# Mutating a minibinder against LolA

The target was the outer membrane lipoprotein carrier protein LolA from Dissulfuribacter thermophilus.

Target sequence: MKAVLEELENKIKNVYCIKVYFYQTIYKKGIKDPVSAQGEAWFKRPNFMRWEYKEPEKQLIIANGRTVFLWEVRPNQVMVFKRERFVPGELGKVFFPSVSILEANFNMKIVEETKDMVRIKCTPKENIGALKEFEFTVTDHSRFLKDIEFEDVLGTKTKIEFKDVVINPDLDEGMFQFQVPKDAKVYYQD

Starting minibinder sequence: GEEEIKAAEGVLEFFARSEDDRKEAKEVVEILREAVEAEEKGEDVSPYKRALEKRAKDKNSLFNRVLIKVSRIFSGGGDLDEFYKLLARFLSN

In silico complex, binder last:
């Protein structure tokens, strides 16, 4: 385990920002047809995130510092909450892997390994909201995750596949800042 | 408890987009309230579980939409966490 994590950490030591296209599939217990979404995402050290959901509906999620903004574009509604309540923010610890950080936060097990890929299962050492466990896949040919899959306490599984990975892209100023739209209804979840 | 029910109402209303959604939010809140009461009395909660599961499976329902939206946001406190704790009592195995 430690040797695998050290290779991952070394492989991405000069990666400061990542742009991806993502495909998300949600499998709800007892529901035959999964629900899909897709869009673009940006991740920047140490822990900044921007998720632009494009299909089926537009949604923006920005995590900056200690605050997360979720904007439902069509109804023009914004939810604001503390970062420690944003589980994808905690899953972001695997986007720029560090051996010390991963070992401090998760119990980890290799569940599949081939010449070209490793899949790692993680269980949080401390409760992270409704998160039960997650798994992620890394490959030899990429400096970012192939996919991540997480399960909540309700048995809902979410799989996110990452494609079109761009390492250290040029970023607009304010990429991870959120300006509350005029006339938006704002809800705080403290 | 009543705090959990109030939290569920707040979350459902946040994602409501129409009068039909607001009507459904009230119906789901009532199902949750009745389920909590039945559980506290040691009564069979299966009818309430089935009612919630039916709505969770209906891709046009507010409840389905809310479950999808909150799966992107796991909270360690506040209304989202109370909502998730309440759902776990009646939608998990």
């Amino acid at each position: 385990m430690k040797a695998v994590l050290e290779e991952l950490e070394n492989k991405i030591k000069n990666v400061y920002c990542i742009k991806v296209y993502f495909y998300q599939t949600i499998y709800k217990k007892g529901i035959k047809d999964p629900v899909s979404a897709q869009g673009e995402a940006w991740f920047k050290r140490p822990n900044f995130m921007r998720w632009e959901y494009k299909e089926p509906e537009k949604q923006l999620i920005i995590a900056n510092g200690r605050t997360v903004f979720l904007w439902e574009v069509r109804p023009n509604q914004v939810m604001v909450f503390k970062r420690e309540r944003f589980v994808p923010g905690e899953l972001g610890k695997v986007f720029f892997p560090s051996v010390s950080i991963l070992e401090a936060n998760f119990n980890m097990k290799i569940v599949e390994e081939t010449k070209d890929m490793v899949r790692i299962k993680c269980t949080p050492k401390e409760n992270i909201g409704a998160l039960k466990e997650f798994e992620f896949t890394v490959t030899d040919h990429s400096r970012f995750l192939k996919d991540i899959e997480f399960e909540d306490v309700l048995g809902t599984k979410t799989k996110i596949e990452f494609k079109d990975v761009v390492i250290n892209p040029d970023l607009d100023e304010g990429m991870f800042q959120f300006q509350v739209p005029k006339d938006a209804k704002v809800y705080y979840q403290d | 408890g009543e705090e959990e029910i109030k939290a569920a109402e707040g979350v459902l209303e946040f994602f409501a987009r129409s009068e039909d959604d607001r009507k459904e939010a009230k119906e789901v809140v009532e199902i949750l309230r009745e389920a909590v009461e039945a559980e506290e009395k040691g009564e069979d909660v299966s009818p309430y579980k089935r009612a919630l599961e039916k709505r969770a499976k209906d891709k046009n329902s507010l409840f389905n939409r809310v479950l999808i939206k909150v799966s992107r946001i796991f909270s360690g406190g506040g209304d989202l966490d109370e909502f998730y704790k309440l759902l776990a009592r009646f939608l998990s195995n």

All structures and binding effects described here were computed, and experiments would be needed to confirm them.

## Round 1: I68V+I73Y

Both mutations fell in the binder's fourth helix, where Ile68 rested against target Ile26 and Val35, and Ile73 against target Leu70 and Phe81. The pair performed on a par with the starting design in silico, so that design remained the incumbent.

The shorter Val68 kept only Val35. Tyr73 hydrogen-bonded to target Gln59 and lay against Ile61, Leu70 and Phe86. A loss at one position may have offset a gain at the other, or both may simply have been tolerated.

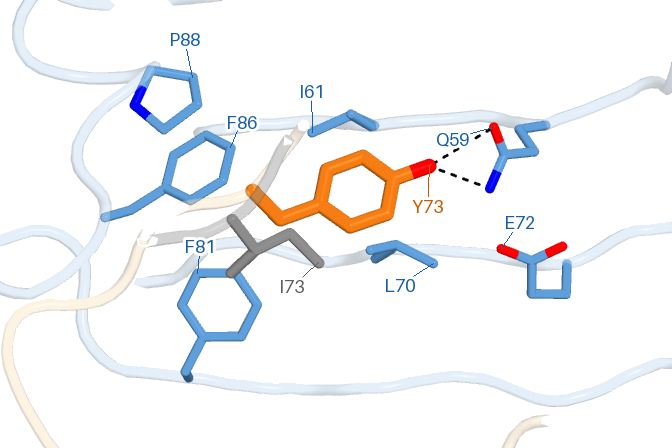
I73Y near target Gln59, Ile61, Leu70 and Phe86, with the old side chain in gray, the new one in orange and target residues in blue. The close-ups each come from a single predicted structure, whose polar contacts are dashed; only those that persist from model to model count as bonds in the text.

## Round 2: K57W

Lys57, in the binder's third helix, lay against a target loop at Gly30 and Ile31. The calculation had no real preference between lysine and tryptophan, and the lysine stayed.

Trp57 touched the same residues and added a hydrogen bond to the Gly30 backbone. Such a bond may be worth little at a loop where water can compete for it.

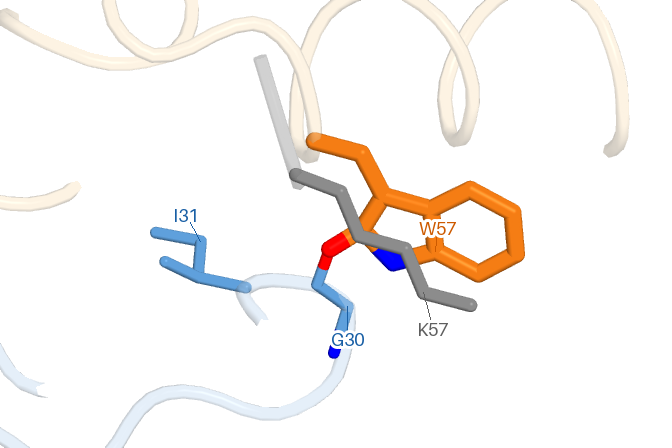
K57W beside target Gly30 and Ile31.

## Round 3: S71Q

Ser71, in binder helix 4, only grazed target Ile26, Phe150, Thr156 and Thr158. Glutamine left the design's standing in silico unchanged and was not adopted.

Gln71 reached Thr156 and hydrogen-bonded to Thr158, while binder Lys57 lost touch with target Gly30. There seemed to be room for a longer polar side chain, but little reward for it.

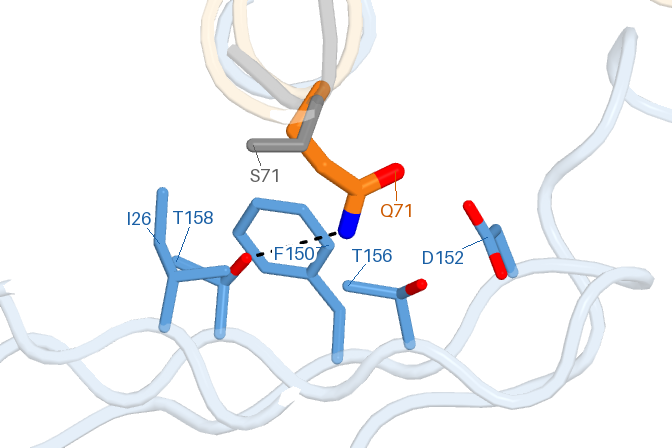
S71Q among target Ile26, Phe150, Asp152, Thr156 and Thr158.

## Round 4: I68M+D79N

Binder Ile68 covered target Ile26 and Val35, while Asp79, in helix 5, met target Gln189 and hydrogen-bonded to it through the backbone. This pair was neither favored nor disfavored by the calculation, and the incumbent stood.

Met68 retained both hydrophobic partners and extended to target Lys28, and Asn79 still hydrogen-bonded to Gln189. Each replacement probably did much the same job as its predecessor.

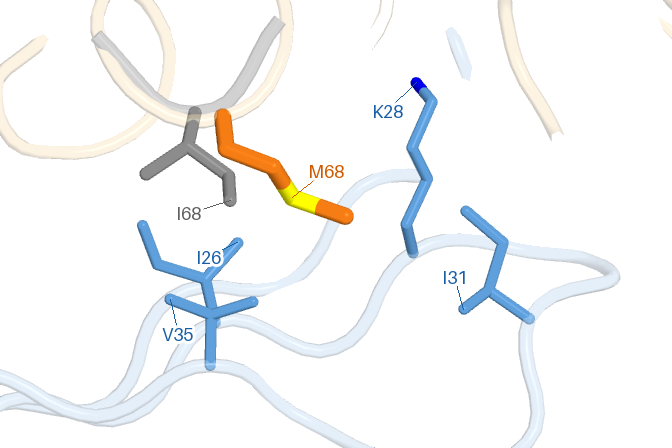
I68M with target Ile26, Lys28, Ile31 and Val35.

## Round 5: A56Y

Ala56, in binder helix 3, made only glancing contact with target Ile31. The tyrosine variant outperformed the incumbent in silico by a wide margin and took its place.

Tyr56 lay against target Lys28 and Ile31, formed a backbone-mediated hydrogen bond with Lys28, and hydrogen-bonded to the backbone of Lys29. Tyrosine likely suited this loop because its ring could cover the nonpolar parts of lysine and isoleucine while its hydroxyl offered a partner to exposed main chain. The gain came despite lost contacts elsewhere, including that of binder Leu67 with Lys28.

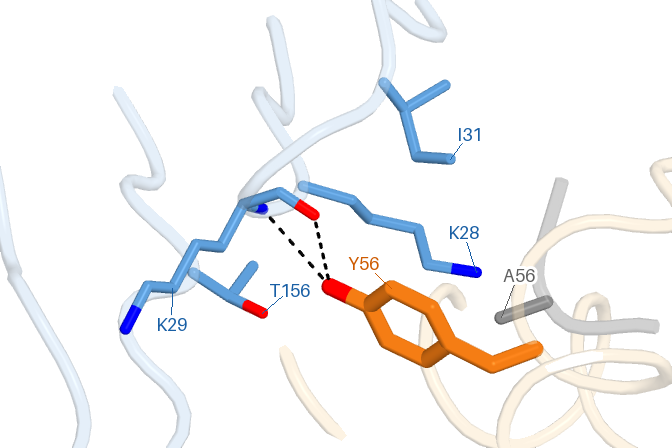
A56Y at target Lys28, Lys29 and Ile31.

## Round 6: I73F

In the new incumbent, binder Ile73 sat among target Leu70, Phe81 and Phe86. Phenylalanine came out level in the calculation, so isoleucine was retained.

Phe73 exchanged Phe81 for Ile61 and kept the other partners. Separately, binder Lys59 formed a salt bridge with target Asp33. The hydrophobic patch apparently accepted a ring without gaining from the extra bulk.

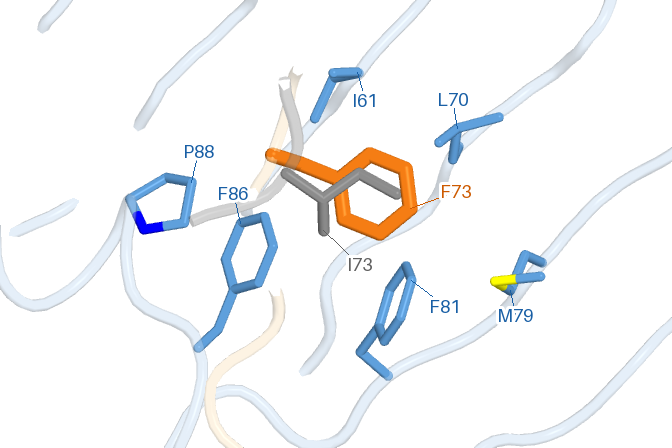
I73F among target Ile61, Leu70, Phe81 and Phe86.

## Round 7: S75T+A88V

Ser75, in the binder loop after helix 4, brushed target Arg85, Phe86, Pro88, Gly129 and Ala130. Ala88, in helix 5, was similarly loose against target Val153 and Leu154. Together the mutations made no appreciable difference in silico, and neither was kept.

Thr75 remained only lightly engaged. Val88 settled against Val153, but binder Asp79 lost a hydrogen bond to target Tyr187. The added nonpolar contact may have been too small to matter.

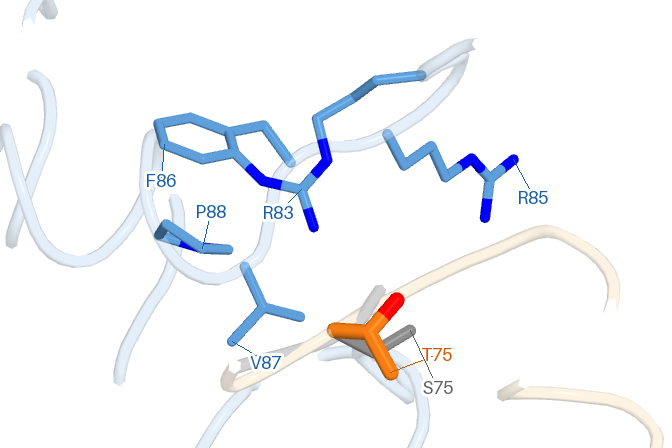
S75T near target Arg83, Arg85, Phe86, Val87 and Pro88.

## Round 8: G77N

Gly77, in the same binder loop, made a main-chain hydrogen bond with the backbone of target Arg85 and another backbone-mediated bond with Gln189. The calculation was indifferent to asparagine here, and glycine stayed.

Asn77 lost those bonds and merely skimmed both residues, while binder Ile73 picked up target Ile61. The loop's bonds were perhaps dispensable or easily compensated.

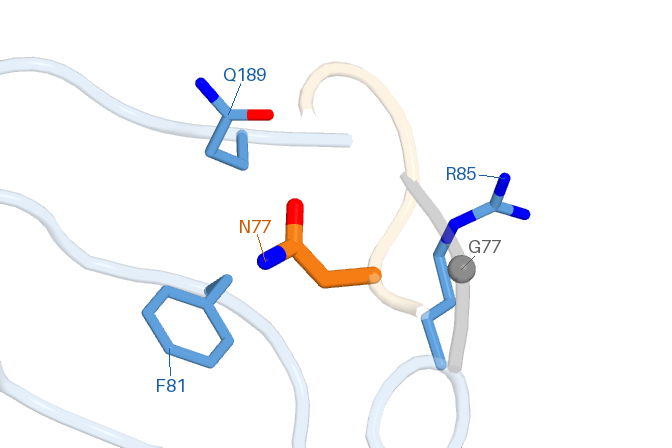
G77N near target Phe81, Arg85 and Gln189.

## Round 9: K69I+L80I

Lys69, in binder helix 4, formed salt bridges with target Glu57 and Glu72, and Leu80, in helix 5, touched target Phe81 and Gln189. The double mutant roughly matched the incumbent in silico and was set aside.

Ile69 still touched Glu72 but could not pair with its charge. Ile80 met target Met79 and Gln189, with a backbone hydrogen bond to the latter, and binder Glu13 and Phe14 gained backbone hydrogen bonds with target Lys185. These additions may have balanced the missing salt bridges.

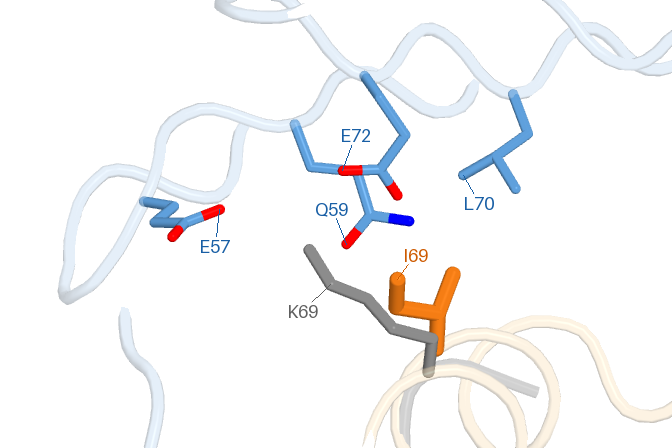
K69I facing target Glu57, Gln59, Leu70 and Glu72.

## Round 10: K57R

Binder Lys57, now next to Tyr56, contacted only target Ile31. Arginine was favored by the calculation, and this variant became the incumbent.

Arg57 kept Ile31 and hydrogen-bonded to the backbone of target Gly30. Tryptophan had made such a bond without benefit in round 2, so the bond alone seemed an insufficient explanation. A flexible, charged donor may fit this loop better, or the neighboring tyrosine, absent in that round, may have helped position it.

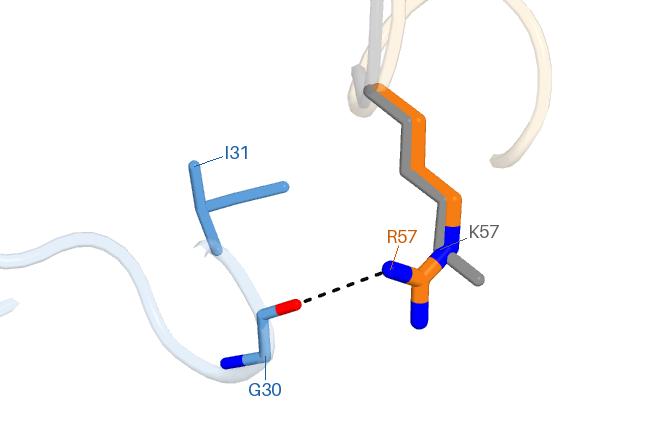
K57R beside target Gly30 and Ile31.

## Round 11: Y56A

This mutation restored alanine at binder position 56, where the tyrosine engaged target Lys28, Lys29 and Ile31. It was strongly disfavored by the calculation, and Tyr56 remained.

Ala56 scarcely reached Lys28 and Ile31. Binder Arg57 also lost its bond to the target's Gly30 backbone, and binder Asn64 its bond to Lys28. Contacts gained elsewhere did not make up the difference, which suggested that the tyrosine both gripped the loop and organized its neighbors around it.

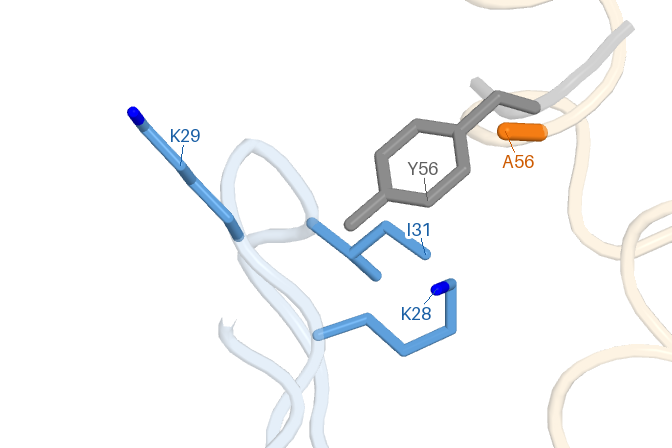
Y56A at target Lys28, Lys29 and Ile31.

## Round 12: I73V

Binder Ile73 again started out against target Leu70, Phe81 and Phe86. With valine, the design neither outperformed nor underperformed in silico, leaving the incumbent in place.

Val73 touched target Ile61, Leu70 and Phe81. Every residue tried here had kept Leu70 while its other partners varied, consistent with a hydrophobic site that was forgiving about size.

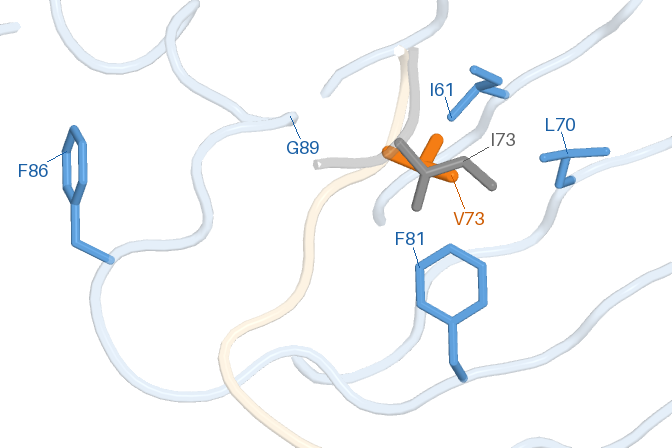
I73V among target Ile61, Leu70, Phe81 and Phe86.

## Round 13: Y56F+L80V

Binder Tyr56 lay on target Lys28 and Ile31 and bonded to the Lys29 backbone, while binder Leu80 rested on target Phe81. The combination underperformed in silico and was dropped.

Phe56 preserved the interactions with Lys28 but lost both the Lys29 bond and the Ile31 contact. Val80 touched target Gln189 instead of Phe81. The missing hydroxyl was a plausible cause, in keeping with the alanine results, but the smaller residue at position 80 could have been partly or wholly responsible.

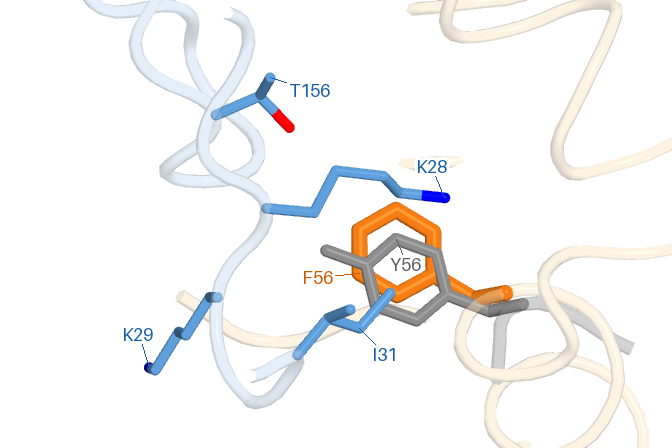
Y56F near target Lys28, Lys29, Ile31 and Thr156.

## Round 14: V66A

Val66, in binder helix 4, had no persistent partner on the target. Trimming it to alanine was neutral in the calculation, and valine was retained.

Ala66 likewise stayed clear of the target, which probably explained the indifference. Some contacts lapsed elsewhere, including the hydrogen bond from binder Tyr84 to target Asp152, with no evident net cost.

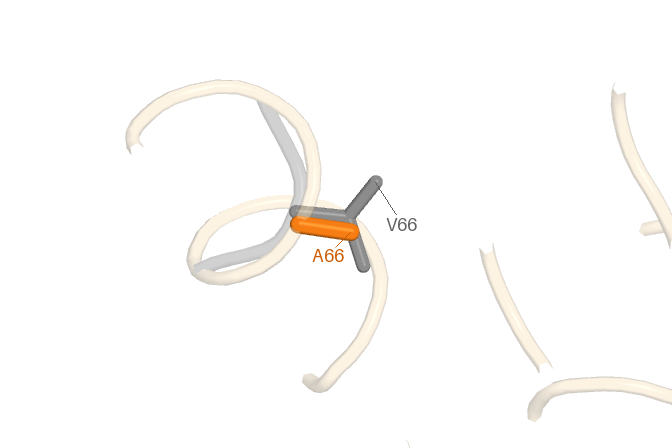
V66A, with no target residue close enough to be drawn.

## Round 15: K59E+Y84R

Lys59, in a binder loop, made no lasting target contact. Tyr84, in helix 5, lay against target Ala130, Asp152 and Leu154 and hydrogen-bonded to Asp152. This pair outperformed the incumbent in silico, and both mutations were carried forward.

Arg84 kept Ala130 and Leu154 and formed a salt bridge with Asp152, while binder Ala88 gained contact with target Val153. Arginine plausibly suited this mixed surface, with an aliphatic stem for the nonpolar residues and a positive tip for the carboxylate. Glu59 remained unengaged, but an indirect effect of its charge was possible, and neither mutation was tested alone.

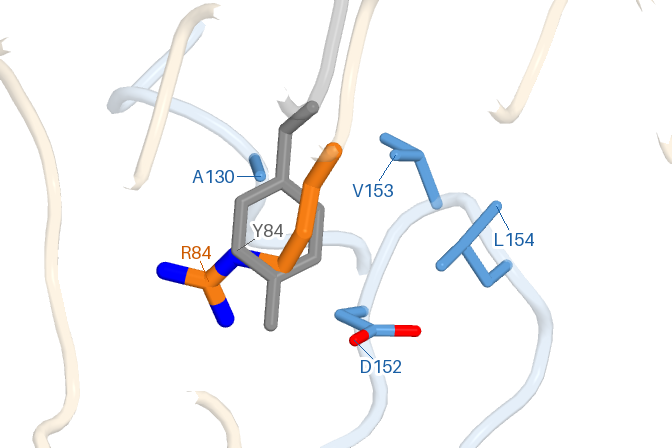
Y84R with target Ala130, Asp152, Val153 and Leu154.

## Round 16: F14W

Phe14, in binder helix 1, spread across target Leu70, Glu72, Gln77, Val78, Met79 and Tyr187. The calculation disfavored tryptophan, so phenylalanine stayed.

Trp14 gained target Lys185 and Val186 and a backbone hydrogen bond with Gln77, but gave up Leu70 and Glu72. Elsewhere, binder Asn64 lost its bond to target Lys28, binder Ile68 left target Ile26, and binder Glu59 approached the like-charged target Asp33. The larger ring may have fitted poorly enough to shift the whole binder.

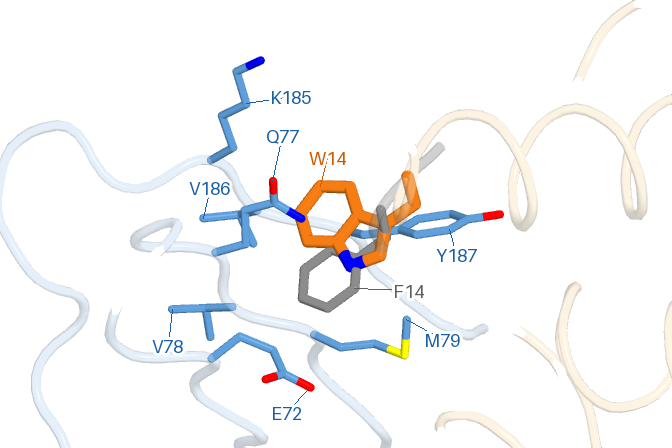
F14W against target Gln77, Val78, Met79, Lys185, Val186 and Tyr187.

## Round 17: S71T

By this point binder Ser71 touched target Ile26 and made a backbone-mediated hydrogen bond with Thr158. Threonine underperformed in silico and was not taken up.

Thr71 kept Ile26 and added Thr156, but the Thr158 bond disappeared. Since the larger glutamine had been tolerated earlier while bonding to Thr158, size alone was an unlikely cause. Branching close to the helix backbone may have spoiled the local geometry.

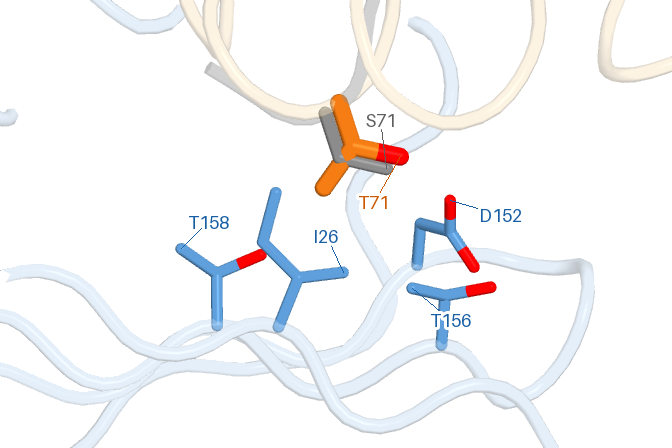
S71T near target Ile26, Asp152, Thr156 and Thr158.

## Round 18: F14Y

Binder Phe14 occupied its broad site on target Leu70, Glu72, Gln77 through Met79, and Tyr187. Tyrosine tied with it in the calculation, and the incumbent was unchanged.

Tyr14 lost Leu70 but kept the rest, including the Glu72 contact that tryptophan had given up, and hydrogen-bonded to the backbones of Gln77 and Met79. The new bonds may only have repaid the cost of taking a hydroxyl out of water.

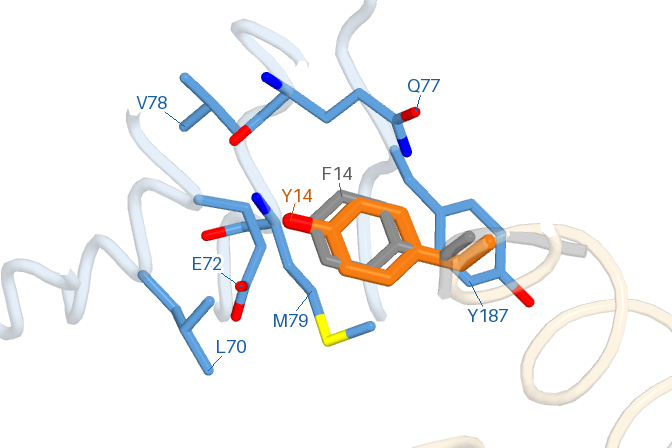
F14Y against target Leu70, Glu72, Gln77, Val78, Met79 and Tyr187.

## The resulting design

The best design was the round 15 incumbent, carrying A56Y+K57R+K59E+Y84R. It far outperformed the starting design in silico, and its interface was predicted with confidence.

Final minibinder sequence: GEEEIKAAEGVLEFFARSEDDRKEAKEVVEILREAVEAEEKGEDVSPYKRALEKRYRDENSLFNRVLIKVSRIFSGGGDLDEFRKLLARFLSN

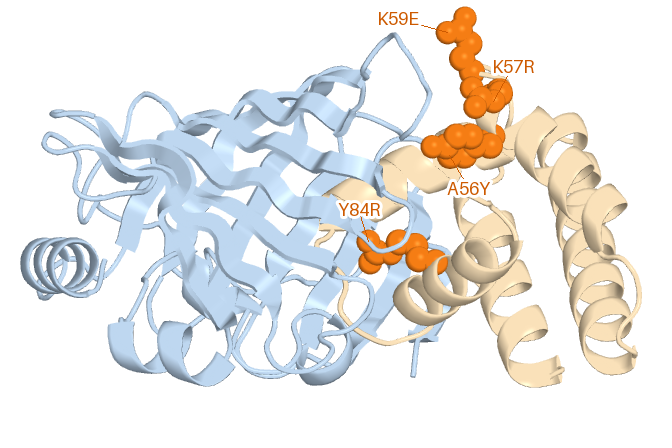
The final complex, with the target in pale blue, the binder in pale orange and the side chains that differ from the start as orange spheres.

## What the predictions favor against LolA

The clearest preference was at the target loop from Lys28 to Ile31. There the predictions favored tyrosine at binder position 56, combining a broad ring with a hydrogen-bonding tip, and arginine at 57 to reach the Gly30 backbone. On binder helix 5, Arg84 opposite target Asp152 and Leu154 was favored in combination with Glu59.

The rest of the modelled interface relied on a single aromatic ring at binder position 14, either phenylalanine or tyrosine, over target Gln77 through Met79 and Tyr187. Nonpolar side chains at binder positions 68, 73 and 80 covered target Ile26 and Val35, Leu70, and Met79 and Phe81, respectively, with considerable latitude in size at 73. Binder Arg17 and Lys69 met the acidic patch of target Glu57 and Glu72, although Lys69 could be replaced in a double mutant without a net penalty. Position 71 did best with an unbranched polar residue able to bond with target Thr158.

The calculation argued against alanine at binder position 56, tryptophan at 14, threonine at 71 and the Y56F+L80V combination. Extra bulk or a new hydrogen bond often brought no predicted benefit, and the largest gain came where a small residue had left a nearby target loop almost uncovered.